The starting design is a nanobody of 114 residues, modelled against a DUF1841 family protein from Pseudomonadota, whose sequence here may be only one domain of the full protein. Everything said below about structure and binding strength is computed rather than measured: these are plausible predictions from a structural model, and no experiment has checked them. Residues are numbered sequentially along each chain, not by an antibody scheme.

Target sequence: MNKYNPLKATEPEEWLACDESERMALINRFHLDSCADVPEGAENMHATVHLIVENQLAEGFESVSAAISKLVFQGMDRHEAIHAVGAVLSEEMFELYRGSNAQWDQNKYDKRLDKLSAMRWRKGKW
Starting nanobody sequence: DVQLQESGGGLVQAGGSLRLSCAASGSTFSITIMGWWRQAPGKEREFVARILDGVNTNLADSVKGRFTISIDSAENTLALQMNRLKPEDTAVYYCFAFATTQYWGQGTQVTVSS

In the model, the nanobody sits on a surface made of target helices and the loops beside them. Its CDR3 does much of the work. Binder Phe98 lies among target Met93, Leu96 and Trp104. Binder Thr100 nestles against Asn55, Gln56, Glu59 and Phe61, with hydrogen bonds to Gln56 and Glu59. Binder Thr101 touches Phe61 and hydrogen-bonds to Trp104 and Gln106, and binder Gln102 reaches the backbone of target Trp104. In CDR2, the Arg50 side chain hydrogen-bonds to the backbone of target Leu96, Tyr97 and Gly99, while Leu52 rests on Tyr97. CDR1 contributes Ser30, whose backbone hydrogen-bonds to target Glu20, and Ile33, which meets Leu96. From the framework, Trp37, Phe47 and Trp104 touch the target loop from Ser100 to Gln103, and binder Asp1 lies near Glu59, a charge of the same sign.

The first mutant carries T28S+T32S+T101L, two mutations in CDR1 and one in CDR3. Affinity annotation (T28S+T32S+T101L): a large predicted decline from the parent sequence, which stays as it is. In the parent, Thr28 makes slight contact with target Leu16, Glu20 and Arg23, and Thr32 with Thr48, Ile52 and Met93. Thr101 is more engaged, touching Phe61 and hydrogen-bonding to Trp104 and Gln106. The model no longer places the mutant reliably, so there are no new contacts to read. Leucine cannot make the hydrogen bonds of Thr101, which may contribute, but the three mutations are not separated.

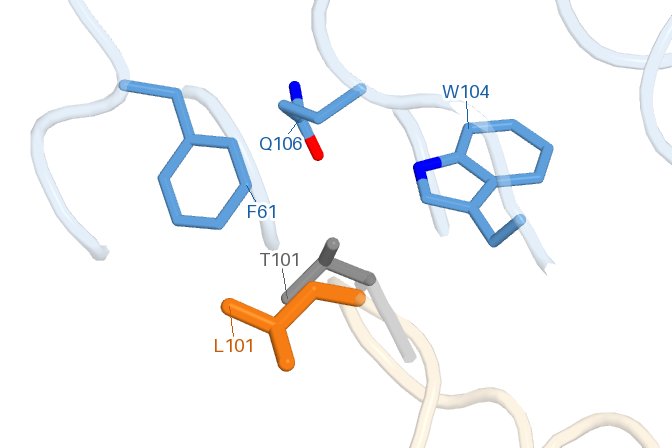
Close-up of T101L, with the old side chain in gray, the new one in orange and target residues Phe61, Trp104 and Gln106 in blue. The close-ups each come from a single predicted structure, whose polar contacts are dashed; the description keeps to bonds found in a majority of the models.

The next mutant is S30G+R50Y+Y103W, with one mutation in each CDR. Carrying S30G+R50Y+Y103W, the binder is predicted to be severely impaired in binding relative to the parent sequence, which is kept. Ser30 starts out against target Glu20, Arg50 hydrogen-bonds to the backbone of Leu96, Tyr97 and Gly99, and Tyr103 only grazes Glu59. The mutant's placement is too uncertain to show what replaces these contacts. Tyrosine lacks the positive charge and several hydrogen-bonding groups of arginine, so R50Y plausibly costs something, though the trio cannot be divided into shares.

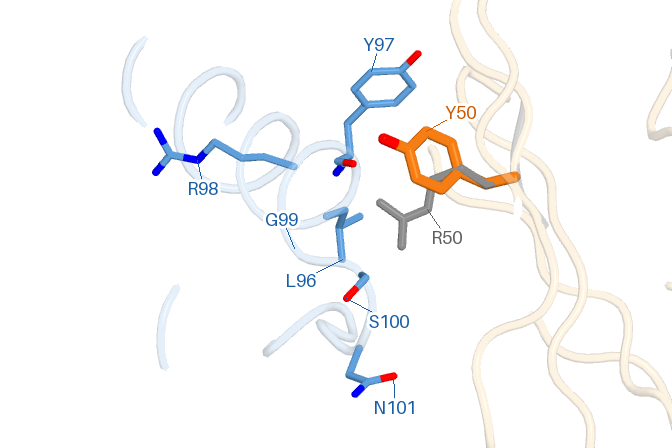
Close-up of R50Y, with the mutant laid onto the parent's pose, near target residues Leu96, Tyr97, Arg98, Gly99, Ser100 and Asn101.

T100A+T101L+Q102S changes three neighbors in CDR3. The trio leaves the modelled hold of the binder on the target much looser than that of the parent sequence, which again stands. In the parent, Thr100 sits among target Asn55, Gln56, Glu59 and Phe61 and hydrogen-bonds to Gln56 and Glu59. Thr101 bonds to Trp104 and Gln106, and Gln102 bonds to the backbone of Trp104 while lying against its ring. No dependable arrangement emerges for the mutant. Alanine and leucine both lack a side-chain hydroxyl, so lost polar contacts are a reasonable suspicion, but not one that can be pinned on a single position.

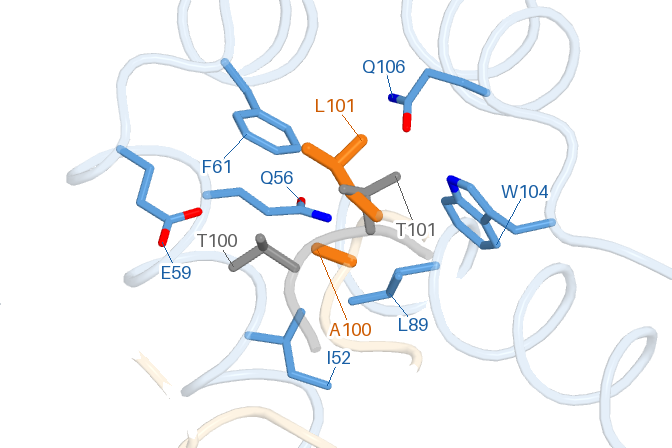
Close-up of T100A+T101L, with the mutant laid onto the parent's pose, near target residues Ile52, Gln56, Glu59, Phe61, Leu89, Trp104 and Gln106.

F29N is a single mutation in CDR1. All told, the F29N mutant is predicted to bind the target more strongly, and it becomes the new parent sequence. Phe29 only skims target Glu20 beforehand. Asn29 lies against Glu20 and Ser21, its backbone hydrogen-bonding to Glu20 and its side chain to the backbone of Ser21. Nearby, the Thr28 backbone also gains a hydrogen bond to Glu20, while Ile33 meets Met93 and Leu52 meets Phe94. The likely reason is polarity: asparagine can hydrogen-bond to this polar patch, and the phenylalanine side chain cannot.

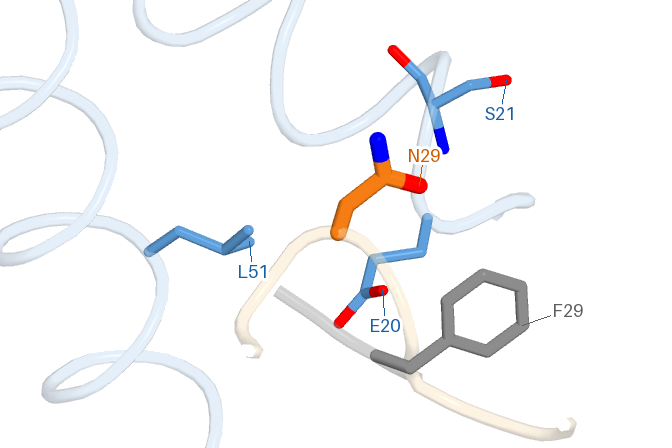
Close-up of F29N, with the old binder laid onto the new pose, near target residues Glu20, Ser21 and Leu51.

T32V, also in CDR1, is made on the parent that carries Asn29. The T32V mutant has been scored against the parent sequence, and its predicted binding is judged worse, so Thr32 stays. Thr32 touches target Met93, and Val32 touches both Met93 and Met45. At the same time, Asn29 loses its hydrogen bond to the backbone of Ser21. The extra hydrophobic contact evidently does not make up the difference in the model. The lost hydrogen bond may explain the result, although the contacts do not prove it.

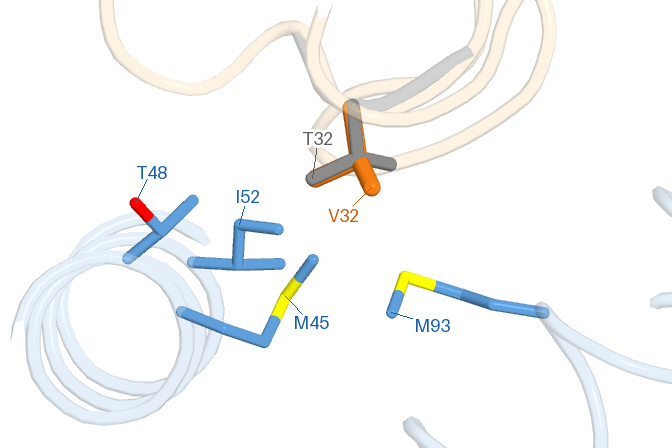
Close-up of T32V, near target residues Met45, Thr48, Ile52 and Met93.

T28Y+S30R+R50N places two mutations in CDR1 and one in CDR2. Binding-wise, the mutant is predicted to be improved, and all three mutations join F29N in the parent sequence. Thr28 gives up its backbone hydrogen bond to target Glu20, and Tyr28 finds no lasting contact of its own. Ser30, which hydrogen-bonds to Glu20 and touches Leu51, gives way to Arg30, which touches both and forms a salt bridge with Glu20. Asn50 keeps a hydrogen bond to the backbone of Tyr97 but loses those that Arg50 made to Leu96 and Gly99. Asn29 shifts away from Glu20 and Ser21 to hydrogen-bond with Arg23 and Glu59. The opposite charges of Arg30 and Glu20 offer a likely benefit, but the gain belongs to the trio as a whole.

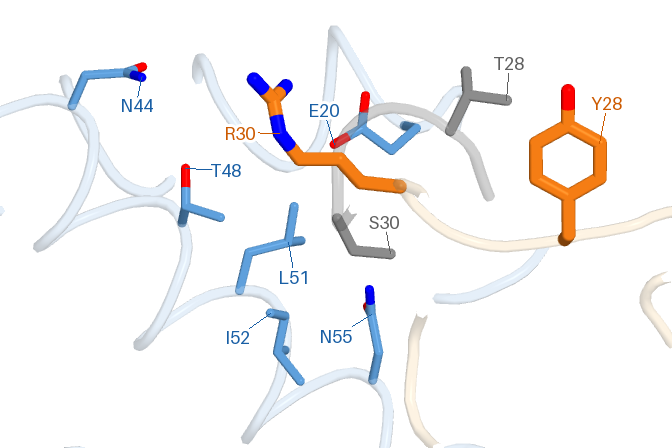
Close-up of T28Y+S30R, near target residues Glu20, Asn44, Thr48, Leu51, Ile52 and Asn55.

N58L+F98S+Q102A combines one CDR2 mutation with two in CDR3. Affinity annotation (N58L+F98S+Q102A): a steep predicted decline from the parent sequence, which is retained. Asn58 lies against target Tyr97 and hydrogen-bonds to its backbone. Phe98 fills a hydrophobic area formed by Leu89, Met93, Leu96 and Trp104, and Gln102 holds on to Trp104. The mutant has no trustworthy placement. Serine is small and polar where phenylalanine is large and greasy, so F98S is a plausible contributor, but the other two mutations are not excluded.

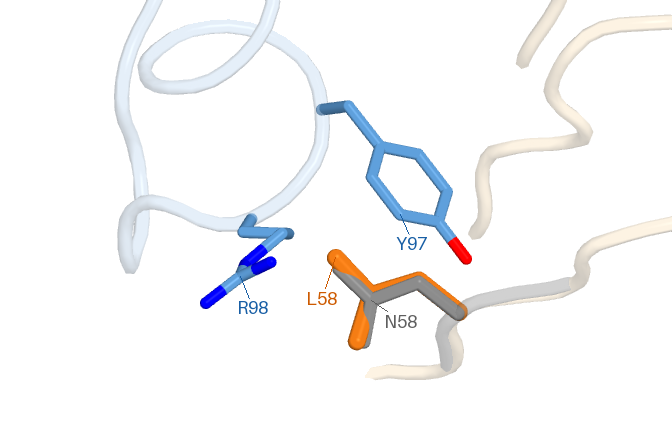
Close-up of N58L, with the mutant laid onto the parent's pose, near target residues Tyr97 and Arg98.

N50Y+L52W+N58R changes three CDR2 residues that all touch target Tyr97. Carrying these mutations, the binder is, in relation to the parent sequence, badly impaired in predicted binding, and none is kept. Asn50 and Asn58 both hydrogen-bond to the backbone of Tyr97, and Leu52 rests against the residue. All three replacements are larger, and the model cannot settle the mutant on the surface. Crowding around Tyr97 is a fair inference, without showing which side chain matters most.

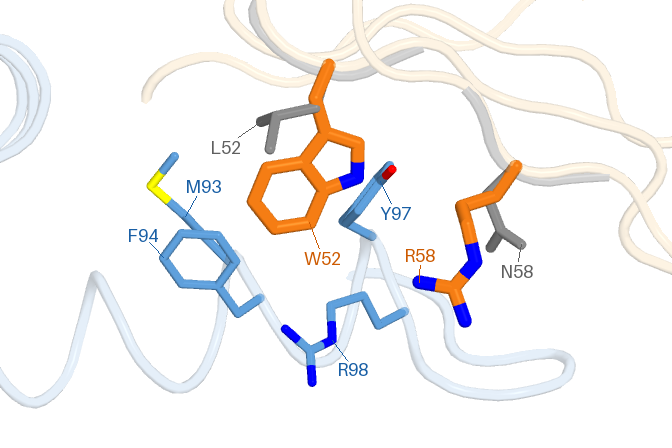
Close-up of L52W+N58R, with the mutant laid onto the parent's pose, near target residues Met93, Phe94, Tyr97 and Arg98.

V55R lies in CDR2. The mutation leaves the predicted hold of the binder on the target about as it was, and the parent sequence keeps Val55. Neither Val55 nor Arg55 makes a lasting contact with the target, and the only change is that binder Phe47 now touches Gly99. A side chain that stays clear of the interface would be expected to matter little, even when it gains a charge.

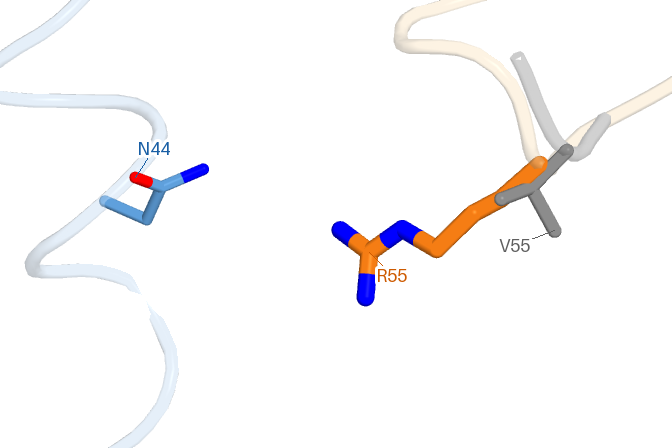
Close-up of V55R, near target residue Asn44.

T101W tests a CDR3 position on its own. All told, the T101W mutant is predicted to bind the target much more weakly, and Thr101 remains. In the parent, Thr101 touches target Phe61 and hydrogen-bonds to Gln106. With Trp101, the model finds no pose it can stand behind. Tryptophan is far larger than threonine, so the likeliest reason is that this spot has no room for it.

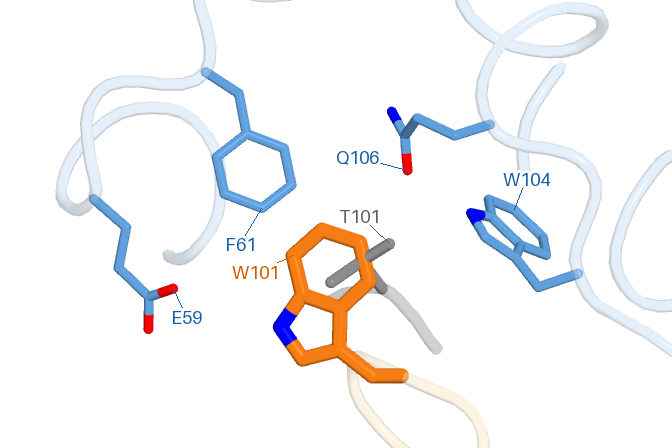
Close-up of T101W, near target residues Glu59, Phe61, Trp104 and Gln106.

Q102L is the neighboring mutation in CDR3. The Q102L mutant has been scored against the parent sequence, and its predicted binding is judged roughly equivalent, so Gln102 is kept. Gln102 hydrogen-bonds to the backbone of target Trp104 and lies against that residue. Leu102 loses the hydrogen bond but stays on Trp104 and adds Leu96. Binder Trp37 also lets go of Ala102, while Phe47 reaches Gly99. Hydrophobic contact probably compensates for the lost polar one.

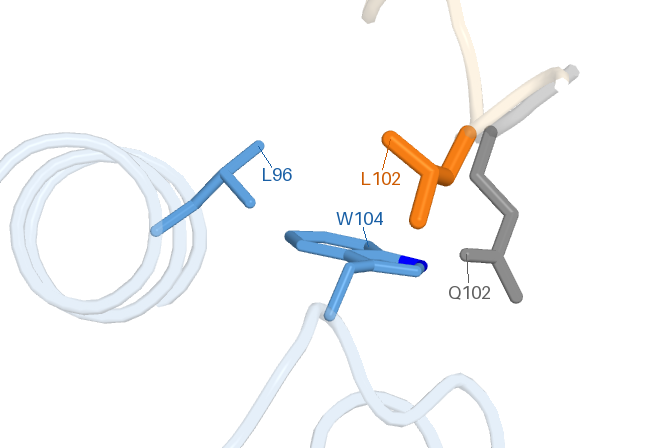
Close-up of Q102L, near target residues Leu96 and Trp104.

T100R is a single mutation at the center of CDR3. Binding-wise, the T100R mutant is predicted to be severely impaired, and the parent sequence stays. Thr100 fits among target Asn55, Gln56, Glu59 and Phe61, with a backbone hydrogen bond to Gln56 and another bond to Glu59. Arg100 leaves the model without a reliable placement. Its positive charge should suit Glu59, so its size is the more likely problem.

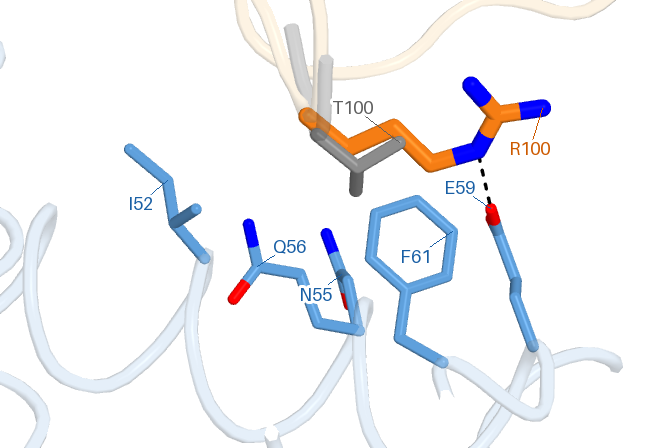
Close-up of T100R, near target residues Ile52, Asn55, Gln56, Glu59 and Phe61.

N29D returns to CDR1. Affinity annotation (N29D): no clear predicted departure from the parent sequence, which keeps Asn29. Asn29 hydrogen-bonds to target Arg23 and Glu59 and touches Asn55. Asp29 forms a salt bridge with Arg23 but brings its negative charge close to that of Glu59. The attraction and the repulsion may roughly cancel.

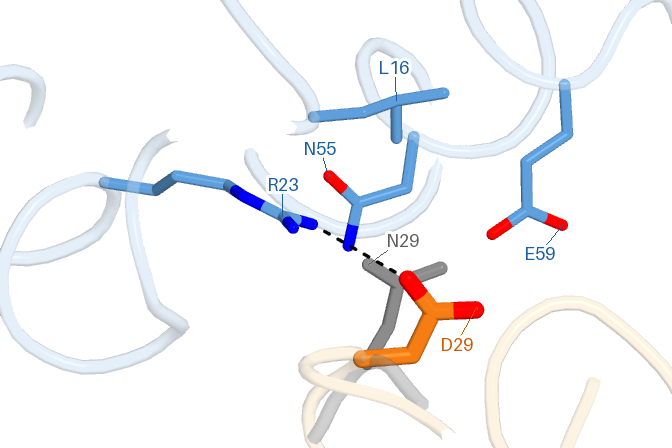
Close-up of N29D, near target residues Leu16, Arg23, Asn55 and Glu59.

N58K is a single mutation in CDR2. Carrying N58K, the binder is, in relation to the parent sequence, essentially unchanged in predicted binding, and Asn58 stays. Asn58 touches target Tyr97 and hydrogen-bonds to its backbone. Lys58 loses that bond but keeps the contact, and binder Phe47 gains Gly99. The preserved contact with Tyr97 may be enough to hold the prediction level.

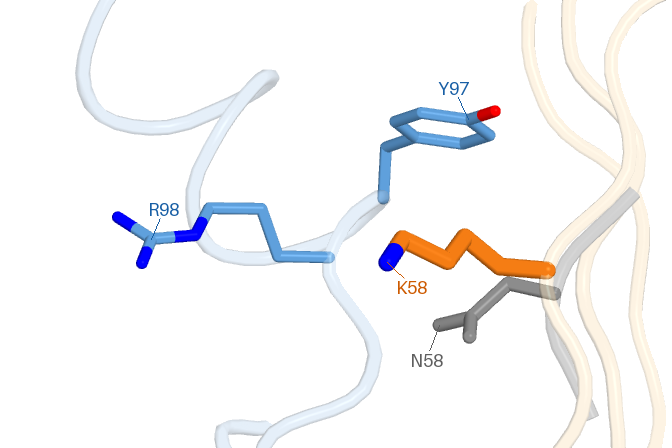
Close-up of N58K, near target residues Tyr97 and Arg98.

T32V comes up again, now on a parent that carries Tyr28, Asn29, Arg30 and Asn50. This time the mutation leaves the modelled hold of the binder on the target tighter, and Val32 enters the parent sequence. Thr32 touches target Met93, whereas Val32 turns to Thr48 and Ile52. The Tyr28 backbone gains a hydrogen bond to Arg23, and Phe47 gains Gly99. Valine is more hydrophobic than threonine and suits Ile52, but the opposite result on the earlier parent suggests that the benefit depends on the surrounding residues.

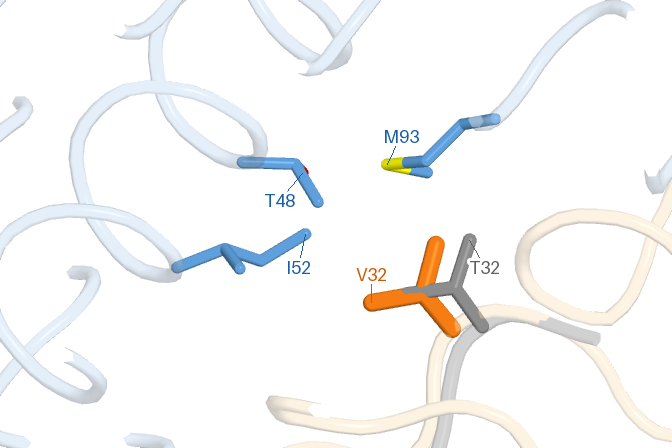
Close-up of T32V on the later parent, near target residues Thr48, Ile52 and Met93.

R30K swaps one positively charged CDR1 residue for another. All told, the R30K mutant is predicted to bind the target about equally well, and Arg30 is kept. Arg30 lies against target Glu20 and Leu51, and Lys30 does the same while adding Thr48. Elsewhere, binder Thr101 loses its hydrogen bond to target Trp104. The shared positive charge beside Glu20 probably explains why the two are so close.

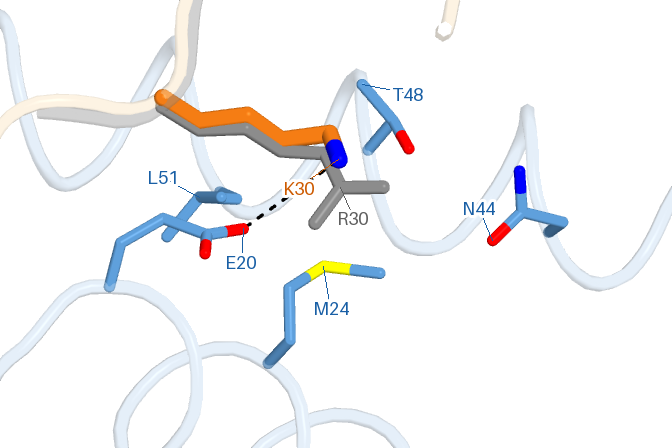
Close-up of R30K, near target residues Glu20, Met24, Asn44, Thr48 and Leu51.

The best design overall is therefore the parent sequence with T28Y+F29N+S30R+T32V+R50N, predicted to bind far better than the starting nanobody.

Final nanobody sequence: DVQLQESGGGLVQAGGSLRLSCAASGSYNRIVIMGWWRQAPGKEREFVANILDGVNTNLADSVKGRFTISIDSAENTLALQMNRLKPEDTAVYYCFAFATTQYWGQGTQVTVSS

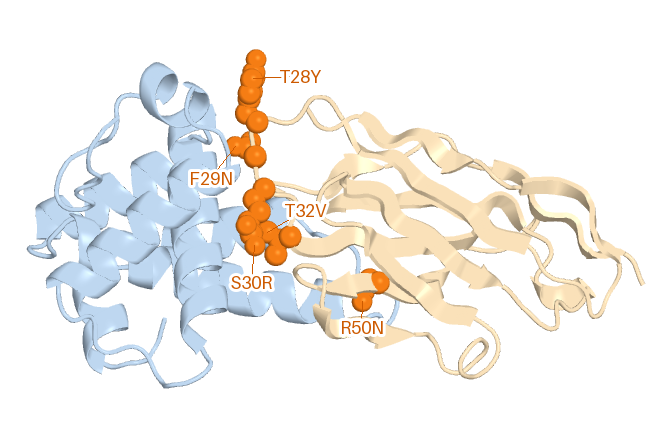
The whole final complex, with the target in pale blue, the binder in pale orange and the side chains that differ from the start as orange spheres.

What this target wants, as far as the predictions go, is a snug CDR3 and a polar, partly charged CDR1. In CDR3, they favor a small, hydroxyl-bearing threonine at both 100 and 101: arginine at 100 and tryptophan at 101 each fail badly alone, while alanine at 100 and leucine at 101 appear only in failed combinations. Position 98 looks suited to a large aromatic side chain among Met93, Leu96 and Trp104, though its only replacement, serine, was tested in company. Position 102 accepts glutamine or leucine, both of which lie against target Trp104.

In CDR1, position 29 favors a polar side chain over phenylalanine, with asparagine and aspartate about equal. Position 30 appears to favor a positive charge near Glu20; arginine arrives with other mutations, but lysine matches it. Valine at 32 helps only in the later background, so it is worth retesting whenever its neighbors change. In CDR2, asparagine at 50 belongs to an improved trio, while tyrosine there appears only in failed ones. Position 58 tolerates asparagine or lysine against Tyr97, and position 55 seems free to vary. Above all, the predictions advise against forcing bulk into positions 100 and 101, and against treating any member of a failed combination as individually condemned.